The target was a GIY-YIG nuclease family protein from Sphingomonadales.

Target sequence: MEKGGWVYIMANRYRGGMYVGVSADLIRRVHRHRTGEGSAHVAERDKTMLVYAERHEEIEQAIVREKRIKRWRREWKFALIEEENPDWRDLWEVWFSKE

Starting nanobody, numbered sequentially along its chain: EVQLVESGGGLVQPGGSLTLSCAASGFTGTFNIMAWYRQAPGKKRELVAGVLSDGSAIYMDSVKGRFTISRDNAKNSVYLQMNSLRAEDTAVYYCAAYILRRGLYEYWGQGTLVTVSS

Predicted starting complex, target first:
């Protein structure tokens, strides 16, 4: 059975450098970004905060969406993130805080 | 008003099993994540397992292979199947749910006691 996918945005700071990605397994992909494991791209490695995520029922829809968002102007990506996450909270830390 | 209510706690022998349930009321969307935490006497509260809206999950190392978290988005409910229970699993277990909507909103249940004792 085919599973859906996530479109997500990693950042290095508030309104800083961003990486737009797509994955069927958000948890594992974000963990790789945060630890730097397996990534060949240096620019991806410095972006450790998960600031945006959206779920799609089919991975193909997520891929199309991700390709579109990658081409957006920075200001449009800011607006997308800030619609629900105006403070650019690190969602990984929020969701998986041990305390 | 959002409320989380846990159930399923109790006394169980080592090696036994329990299923914890938690239902959210007063919310008509889908939480970004639902989770189980636990707090043993004299210790800090710790994350046991968390589950995203697509069912993908994360577990603390000491429970991997023994506990399974799952959720039912239609019911805004989360479950924790606990197998092969050990004395060190004794704790008050708390359900938590998180939503990001122009701010972080976190909700907690009042807790359910799990005691593992021979």
């Amino acid at each position: 059975m085919e599973k859906g996918g996530w479109v997500y945005i990693m950042a290095n700071r508030y309104r800083g450098g961003m990486y737009v990605g797509v994955s069927a397994d958000l948890i594992r992909r974000v963990h790789r970004h945060r630890t730097g494991e397996g990534s060949a791209h240096v620019a991806e490695r410095d972006k450790t905060m998960l600031v945006y995520a959206e779920r799609h029922e089919e991975i193909e829809q997520a891929i199309v969406r991700e390709k579109r968002i990658k081409r957006w102007r920075r200001e449009w990506k800011f607006a997308l993130i800030e619609e629900e996450n105006p403070d650019w909270r690190d969602l990984w830390e929020v969701w998986f805080s041990k305390e | 008003e959002v409320q989380l209510v846990e159930s399923g706690g109790g006394l169980v022998q080592p090696g036994g099993s329990l299923t914890l349930s938690c239902a959210a009321s007063g919310f008509t969307g889908t939480f970004n994540i639902m989770a189980w935490y636990r707090q043993a006497p004299g210790k800090k509260r710790e994350l046991v397992a968390g589950v995203l809206s697509d069912g993908s999950a994360i577990y603390m190392d000491s429970v991997k292979g023994r506990f399974t978290i799952s959720r039912d988005n239609a019911k805004n409910s989360v479950y924790l199947q606990m197998n092969s229970l050990r004395a060190e699993d004794t704790a008050v277990y708390y359900c938590a749910a998180y939503i990001l909507r122009r701010g972080l909103y976190e909700y907690w249940g009042q807790g359910t006691l799990v005691t593992v004792s021979s």

All structures and binding effects described here were predicted; none was measured.

D54G, applied to the starting nanobody, yielded a far looser predicted binder. In this parent, Asp54 of CDR2 hydrogen-bonded to the target's Trp6 and lay against both Trp6 and Arg55. Glycine had no side chain to do the same, and the variant could not be placed reliably on the target.

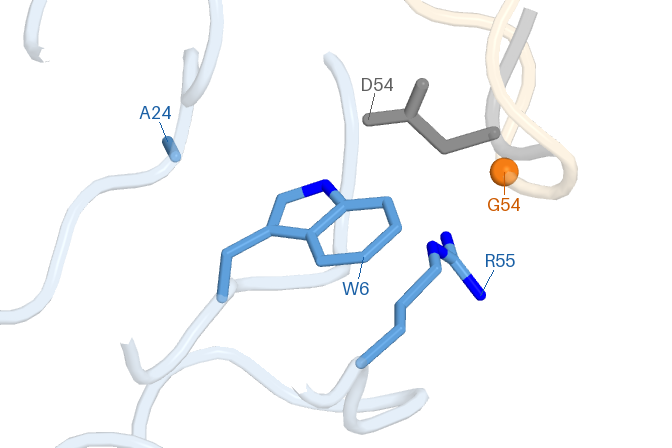
D54G, with the old side chain in gray, the new residue in orange and target residues Trp6, Ala24 and Arg55 in blue. These views use one predicted model apiece and draw its polar contacts as dashes; the discussion ignores those that don't recur across predictions.

Under D54I, Y98P and G103I together, predicted affinity fell steeply. Isoleucine could not reproduce the side-chain hydrogen bond of Asp54. In CDR3, Tyr98 and Gly103 had only grazed the target, but adding proline and removing glycine may have restricted the loop's shape. No credible complex emerged, and the three effects could not be separated.

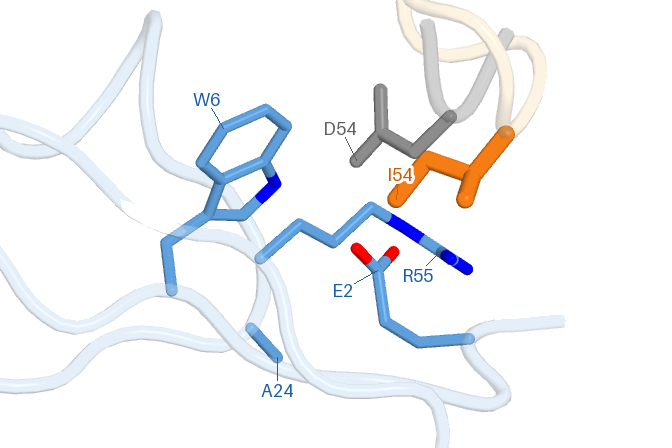
D54I near the target's Glu2, Trp6, Ala24 and Arg55.

Given N32L, the nanobody was expected to bind about as well as the parent. Asn32 of CDR1 rested against the target's Trp95, and leucine reached Trp6 as well. Elsewhere, a hydrogen bond to target Glu84 was gained by the backbone of binder Arg101 and one was lost by that of Arg102. The added nonpolar contact brought no net benefit, and Asn32 was retained.

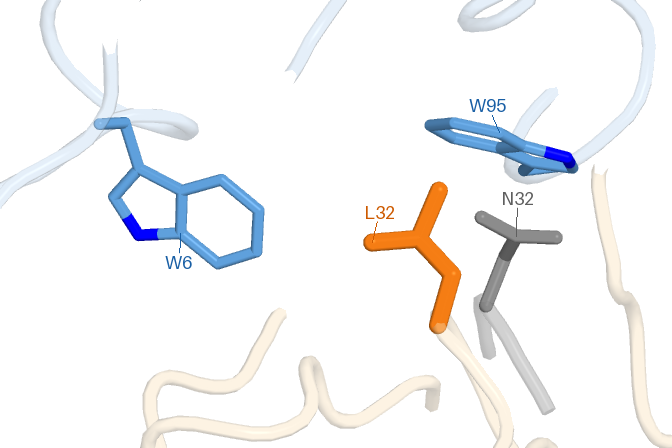
N32L beside the target's Trp6 and Trp95.

R101K yielded a binder computed to be equivalent to the parent. Arginine and lysine both carried a positive charge at this CDR3 position, and both merely brushed the target's Glu84. The mutation was not kept.

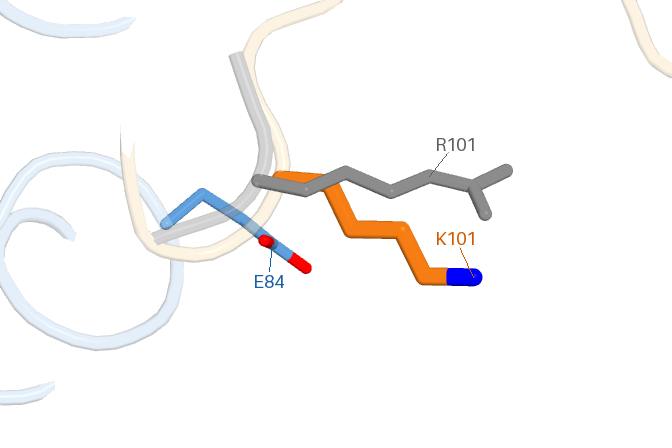
R101K next to the target's Glu84.

Under the CDR3 mutations I99D, R102L and L104I, modelled affinity dropped sharply. In the parent, Ile99 had no lasting target contact, Arg102 hydrogen-bonded to the target backbone from Glu82 to Glu84, and Leu104 leaned on target Val94. The variant had no dependable binding geometry, so lost contacts could not be distinguished from a disturbed loop.

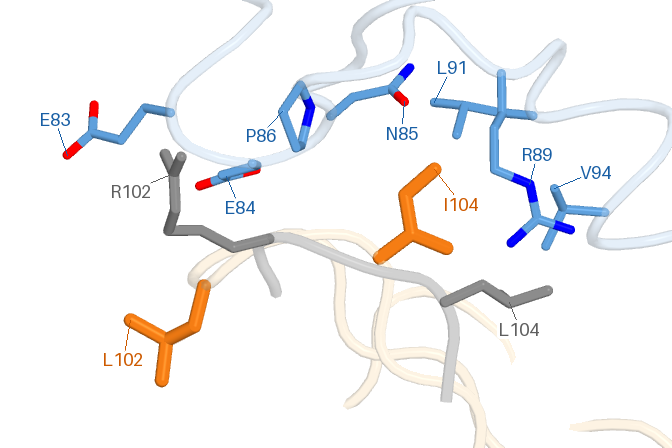
L104I and R102L among target residues including Glu83, Glu84, Leu91 and Val94.

With S56T in CDR2, the nanobody was predicted to bind far worse. Ser56 made only glancing contact with the target's Ile27, and threonine preserved its hydroxyl while adding a methyl group. Even so, no convincing complex was found. The contacts did not explain so large an effect.

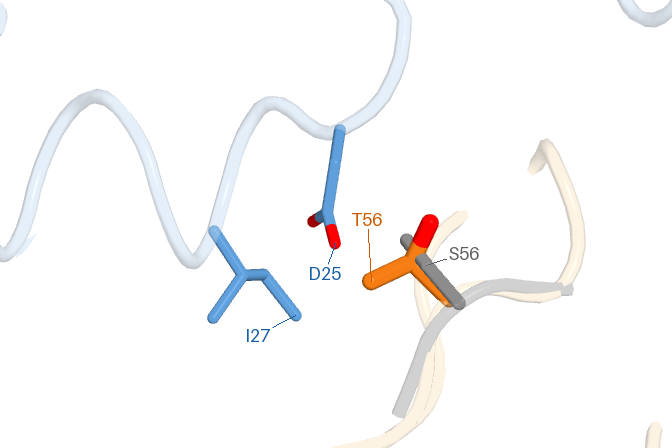
S56T laid onto the parent's pose, near the target's Asp25 and Ile27.

Combining I33S, L52M and D54G yielded a much looser binder in the prediction. Ile33 of CDR1 had contacted the target's Trp95 and Phe96, while Leu52 of CDR2 nestled among target Trp6, Leu26, Ile27 and Trp95. The variant altered both hydrophobic contacts and could not be positioned with confidence. Since D54G alone had already been damaging, the result said little about the other mutations.

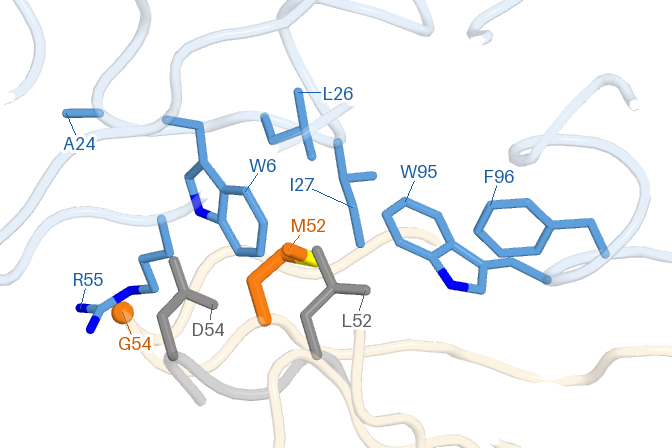
L52M and D54G amid target residues including Trp6, Ile27, Arg55 and Trp95.

Under I33V, predicted affinity rose substantially. Ile33 had touched both Trp95 and Phe96 of the target, whereas valine, one carbon smaller, retained only Trp95. A shorter side chain that was still hydrophobic may have let the surrounding surfaces fit more comfortably, although the contacts alone did not account for the gain. This variant became the parent.

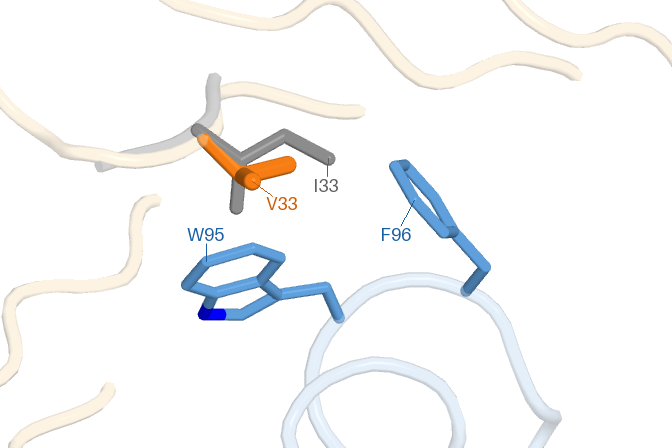
I33V beside the target's Trp95 and Phe96.

When the Val33 parent was given D54G, it was expected to bind far worse. Here Asp54 formed a salt bridge with the target's Arg55 in addition to its hydrogen bond with Trp6. Glycine could provide neither, and no reliable complex was obtained. With the rest of the binder as it stood, the aspartate appeared to help hold CDR2 in place.

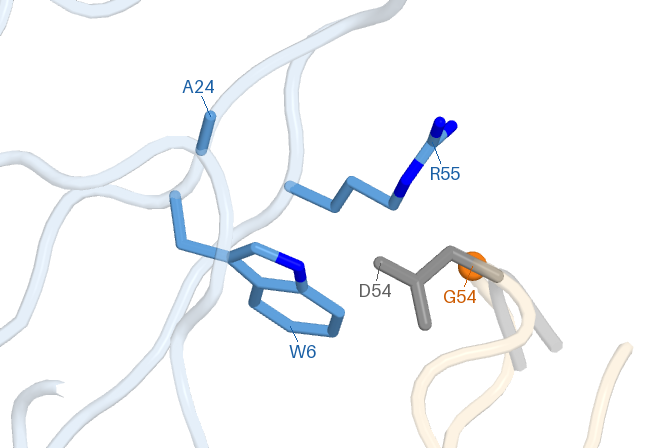
D54G in the Val33 background, with the target's Trp6, Ala24 and Arg55.

L52D, applied to the same parent, yielded a far weaker predicted binder. Leu52 had contacted the target's Trp6, Leu26, Ile27, Trp95 and Phe96. Aspartate kept only Ile27 and brought a negative charge close to target Asp25. The binder gained hydrogen bonds from Tyr37 to the target's Trp95 backbone and from Ser56 to Asp25, but its Asn32, Asp54 and Arg102 each lost contacts. Reduced hydrophobic packing and charge repulsion probably outweighed the gains in a loop that already carried the acidic Asp54.

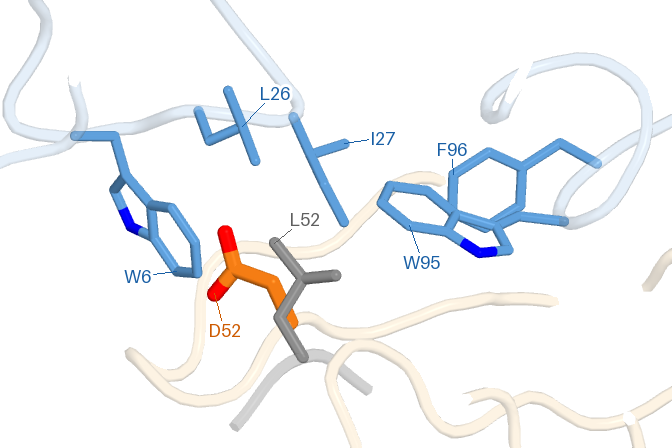
L52D among the target's Trp6, Leu26, Ile27, Trp95 and Phe96.

Under V33I, D54S and R102G, computed affinity moved far downward. The first mutation reversed the earlier favorable change, and the second removed the charge that paired with target Arg55. The third altered a residue that held target Glu84 through its backbone. The variant lacked a trustworthy pose, and no single mutation could be blamed.

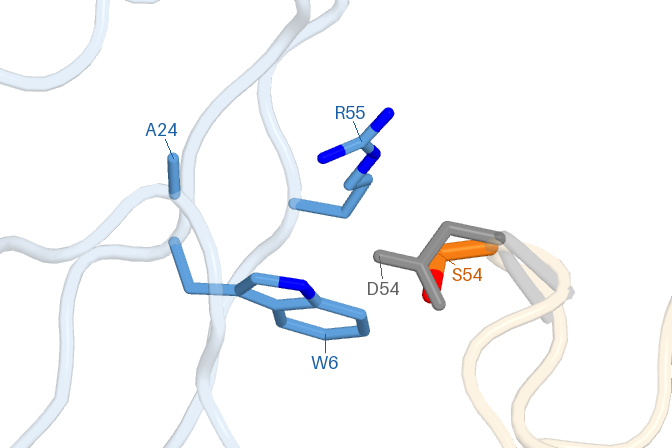
D54S laid onto the parent's pose, with the target's Trp6, Ala24 and Arg55.

Given L104K, the nanobody was predicted to bind much worse. Leu104 of CDR3 lay against the target's Val94, whereas lysine found no stable partner, presumably because a charged side chain suited this nonpolar spot poorly. The effect spread to CDR2, where Leu52 parted from target Phe96, Ile58 parted from target Ile27, and Asp54 lost its salt bridge.

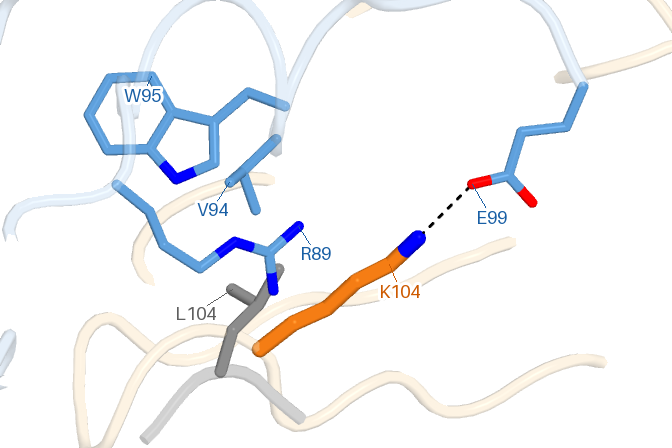
L104K near the target's Arg89, Val94, Trp95 and Glu99.

L52D, D54G and Y98F, applied together, yielded a tighter predicted binder. Asp52 touched the target's Trp6 and Ile27, covering less than leucine had and lying near the like-charged Asp25, while Gly54 scarcely reached target Trp6 and Arg55. In CDR3, however, Phe98 contacted target Val94, Trp95 and Lys98, where tyrosine had met only Trp95. The framework residue Tyr37 gained packing against target Phe96 and hydrogen bonds to the backbone of Trp95 and Lys98, although binder Asn32 left Trp95 and Arg102 lost a backbone bond to target Glu84.

Two mutations that had each been very harmful alone were thus accommodated in combination. Removing Asp54 may have made a charge at position 52 tolerable, and removing the tyrosine hydroxyl may have allowed closer packing on the target's C-terminal segment. Y98F was never tested alone, so its share remained unknown. All three passed into the new parent.

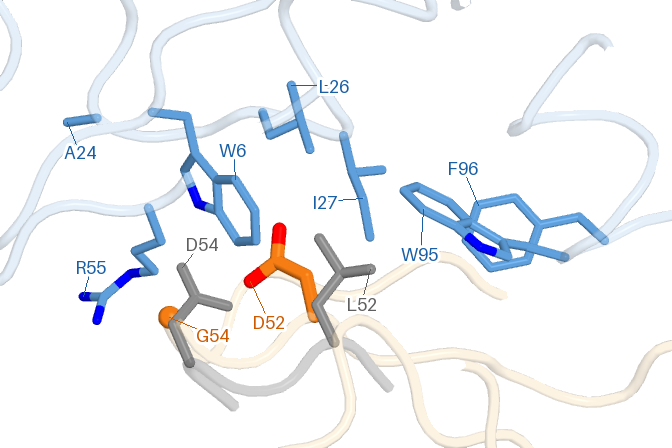
L52D and D54G with target residues including Trp6, Ile27, Arg55 and Phe96.

Under D52Y, modelled affinity declined steeply. Tyrosine removed the negative charge near the target's Asp25, but its ring was probably too bulky for the space that aspartate occupied beside target Trp6 and Ile27. No well-defined complex was available to confirm this.

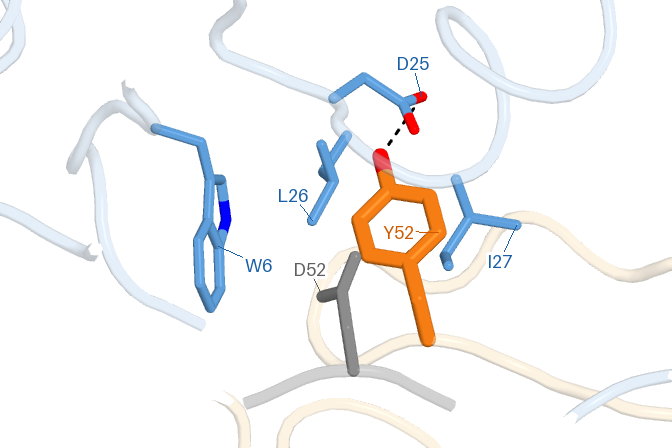
D52Y beside the target's Trp6, Asp25, Leu26 and Ile27.

With R102G, the nanobody was expected to bind better. Arg102 had formed a salt bridge with the target's Glu83 and a backbone hydrogen bond to Glu84. Glycine gave up the bridge but kept the hydrogen bond, and the neighboring Gly103 exchanged its bond to the Glu84 backbone for another to the same residue. Added flexibility plausibly helped the CDR3 main chain settle around Glu84. The mutation was carried forward.

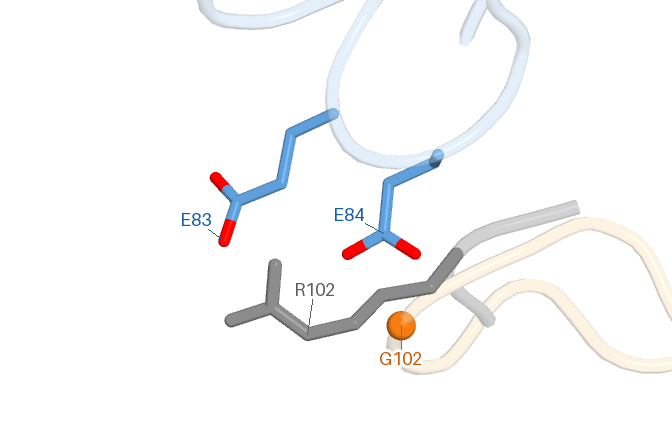
R102G next to the target's Glu83 and Glu84.

L104W, applied to the Gly102 parent, yielded a far looser computed binder. Leu104 fitted against the target's Leu91 and Val94, and its backbone hydrogen-bonded to that of target Glu84. The tryptophan variant could not be placed reliably, suggesting that this site limited size as well as favoring a nonpolar side chain.

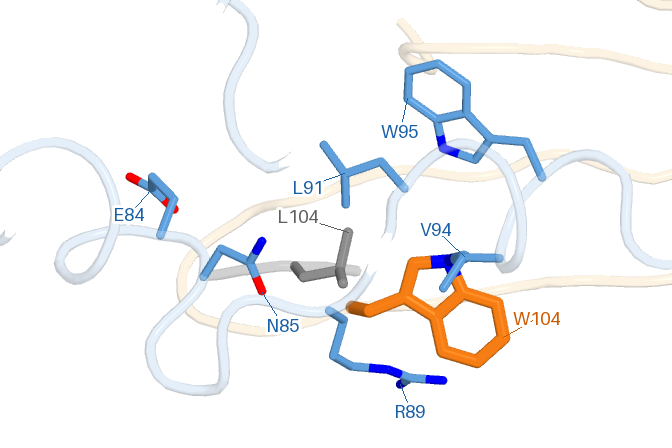
L104W among target residues including Glu84, Leu91, Val94 and Trp95.

Under D52I, predicted affinity fell far below that of the parent. Asp52 had contacted the target's Trp6 and Ile27 and, in this background, hydrogen-bonded to the Ile27 backbone. Isoleucine preserved only the packing against Ile27. Binder Tyr37 lost its bonds to the backbone of target Ser97 and Lys98, and Phe98 lost contact with that lysine, while framework Lys44 newly touched target Glu99. The small polar aspartate apparently helped to align the wider interface, and it was retained.

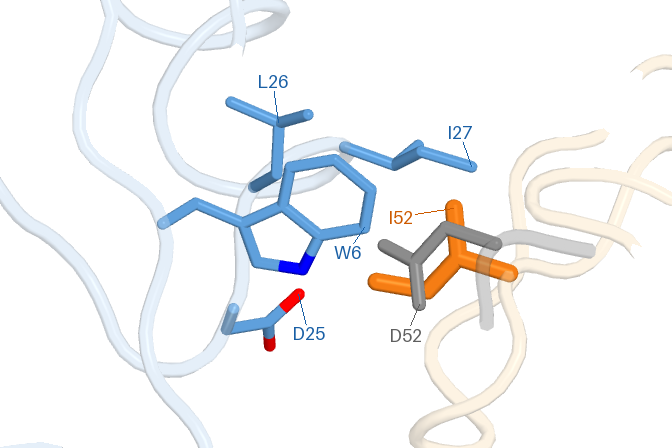
D52I beside the target's Trp6, Asp25, Leu26 and Ile27.

The best design overall carried I33V, L52D, D54G, Y98F and R102G. Its interface was modelled with confidence, and it was predicted to bind far better than the starting nanobody.

Final sequence: EVQLVESGGGLVQPGGSLTLSCAASGFTGTFNVMAWYRQAPGKKRELVAGVDSGGSAIYMDSVKGRFTISRDNAKNSVYLQMNSLRAEDTAVYYCAAFILRGGLYEYWGQGTLVTVSS

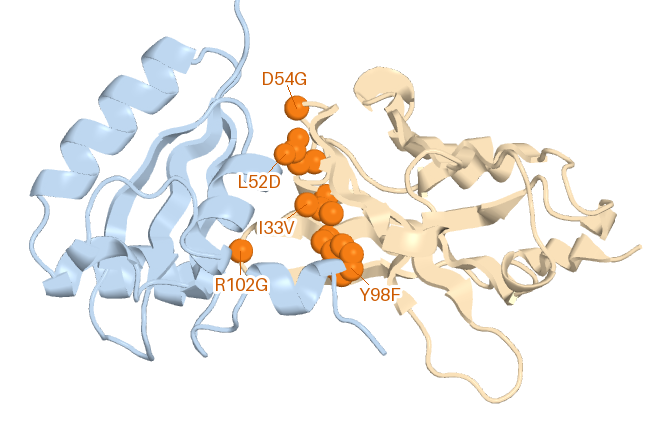
The final complex, with the target in pale blue, the binder in pale orange and side chains that differ from the start as orange spheres.

The predictions favored a binder that covered the target's C-terminal segment, especially Trp95 and Phe96, with nonpolar side chains of suitable size. These were a compact valine at binder position 33 and an aromatic ring at 98, supported by Leu47 and Ile58, with leucine at 104 against target Leu91 and Val94. Binder Tyr37 hydrogen-bonded along the target backbone from Trp95 to Lys98, and binder Glu106 and Trp108 engaged that lysine, although these three positions were never varied. At target Glu84, the favored arrangement used the CDR3 backbone from 101 to 104, with glycine preferred to arginine at 102.

Near the target's Trp6 and Ile27, the predictions favored matched sets of binder residues: Leu52 with Asp54 or, better, Asp52 with Gly54 and Phe98. They disfavored making either CDR2 change alone, replacing Asp52 with tyrosine or isoleucine, placing lysine or tryptophan at 104, and substituting threonine for Ser56, which in the final design hydrogen-bonded to target Asp25.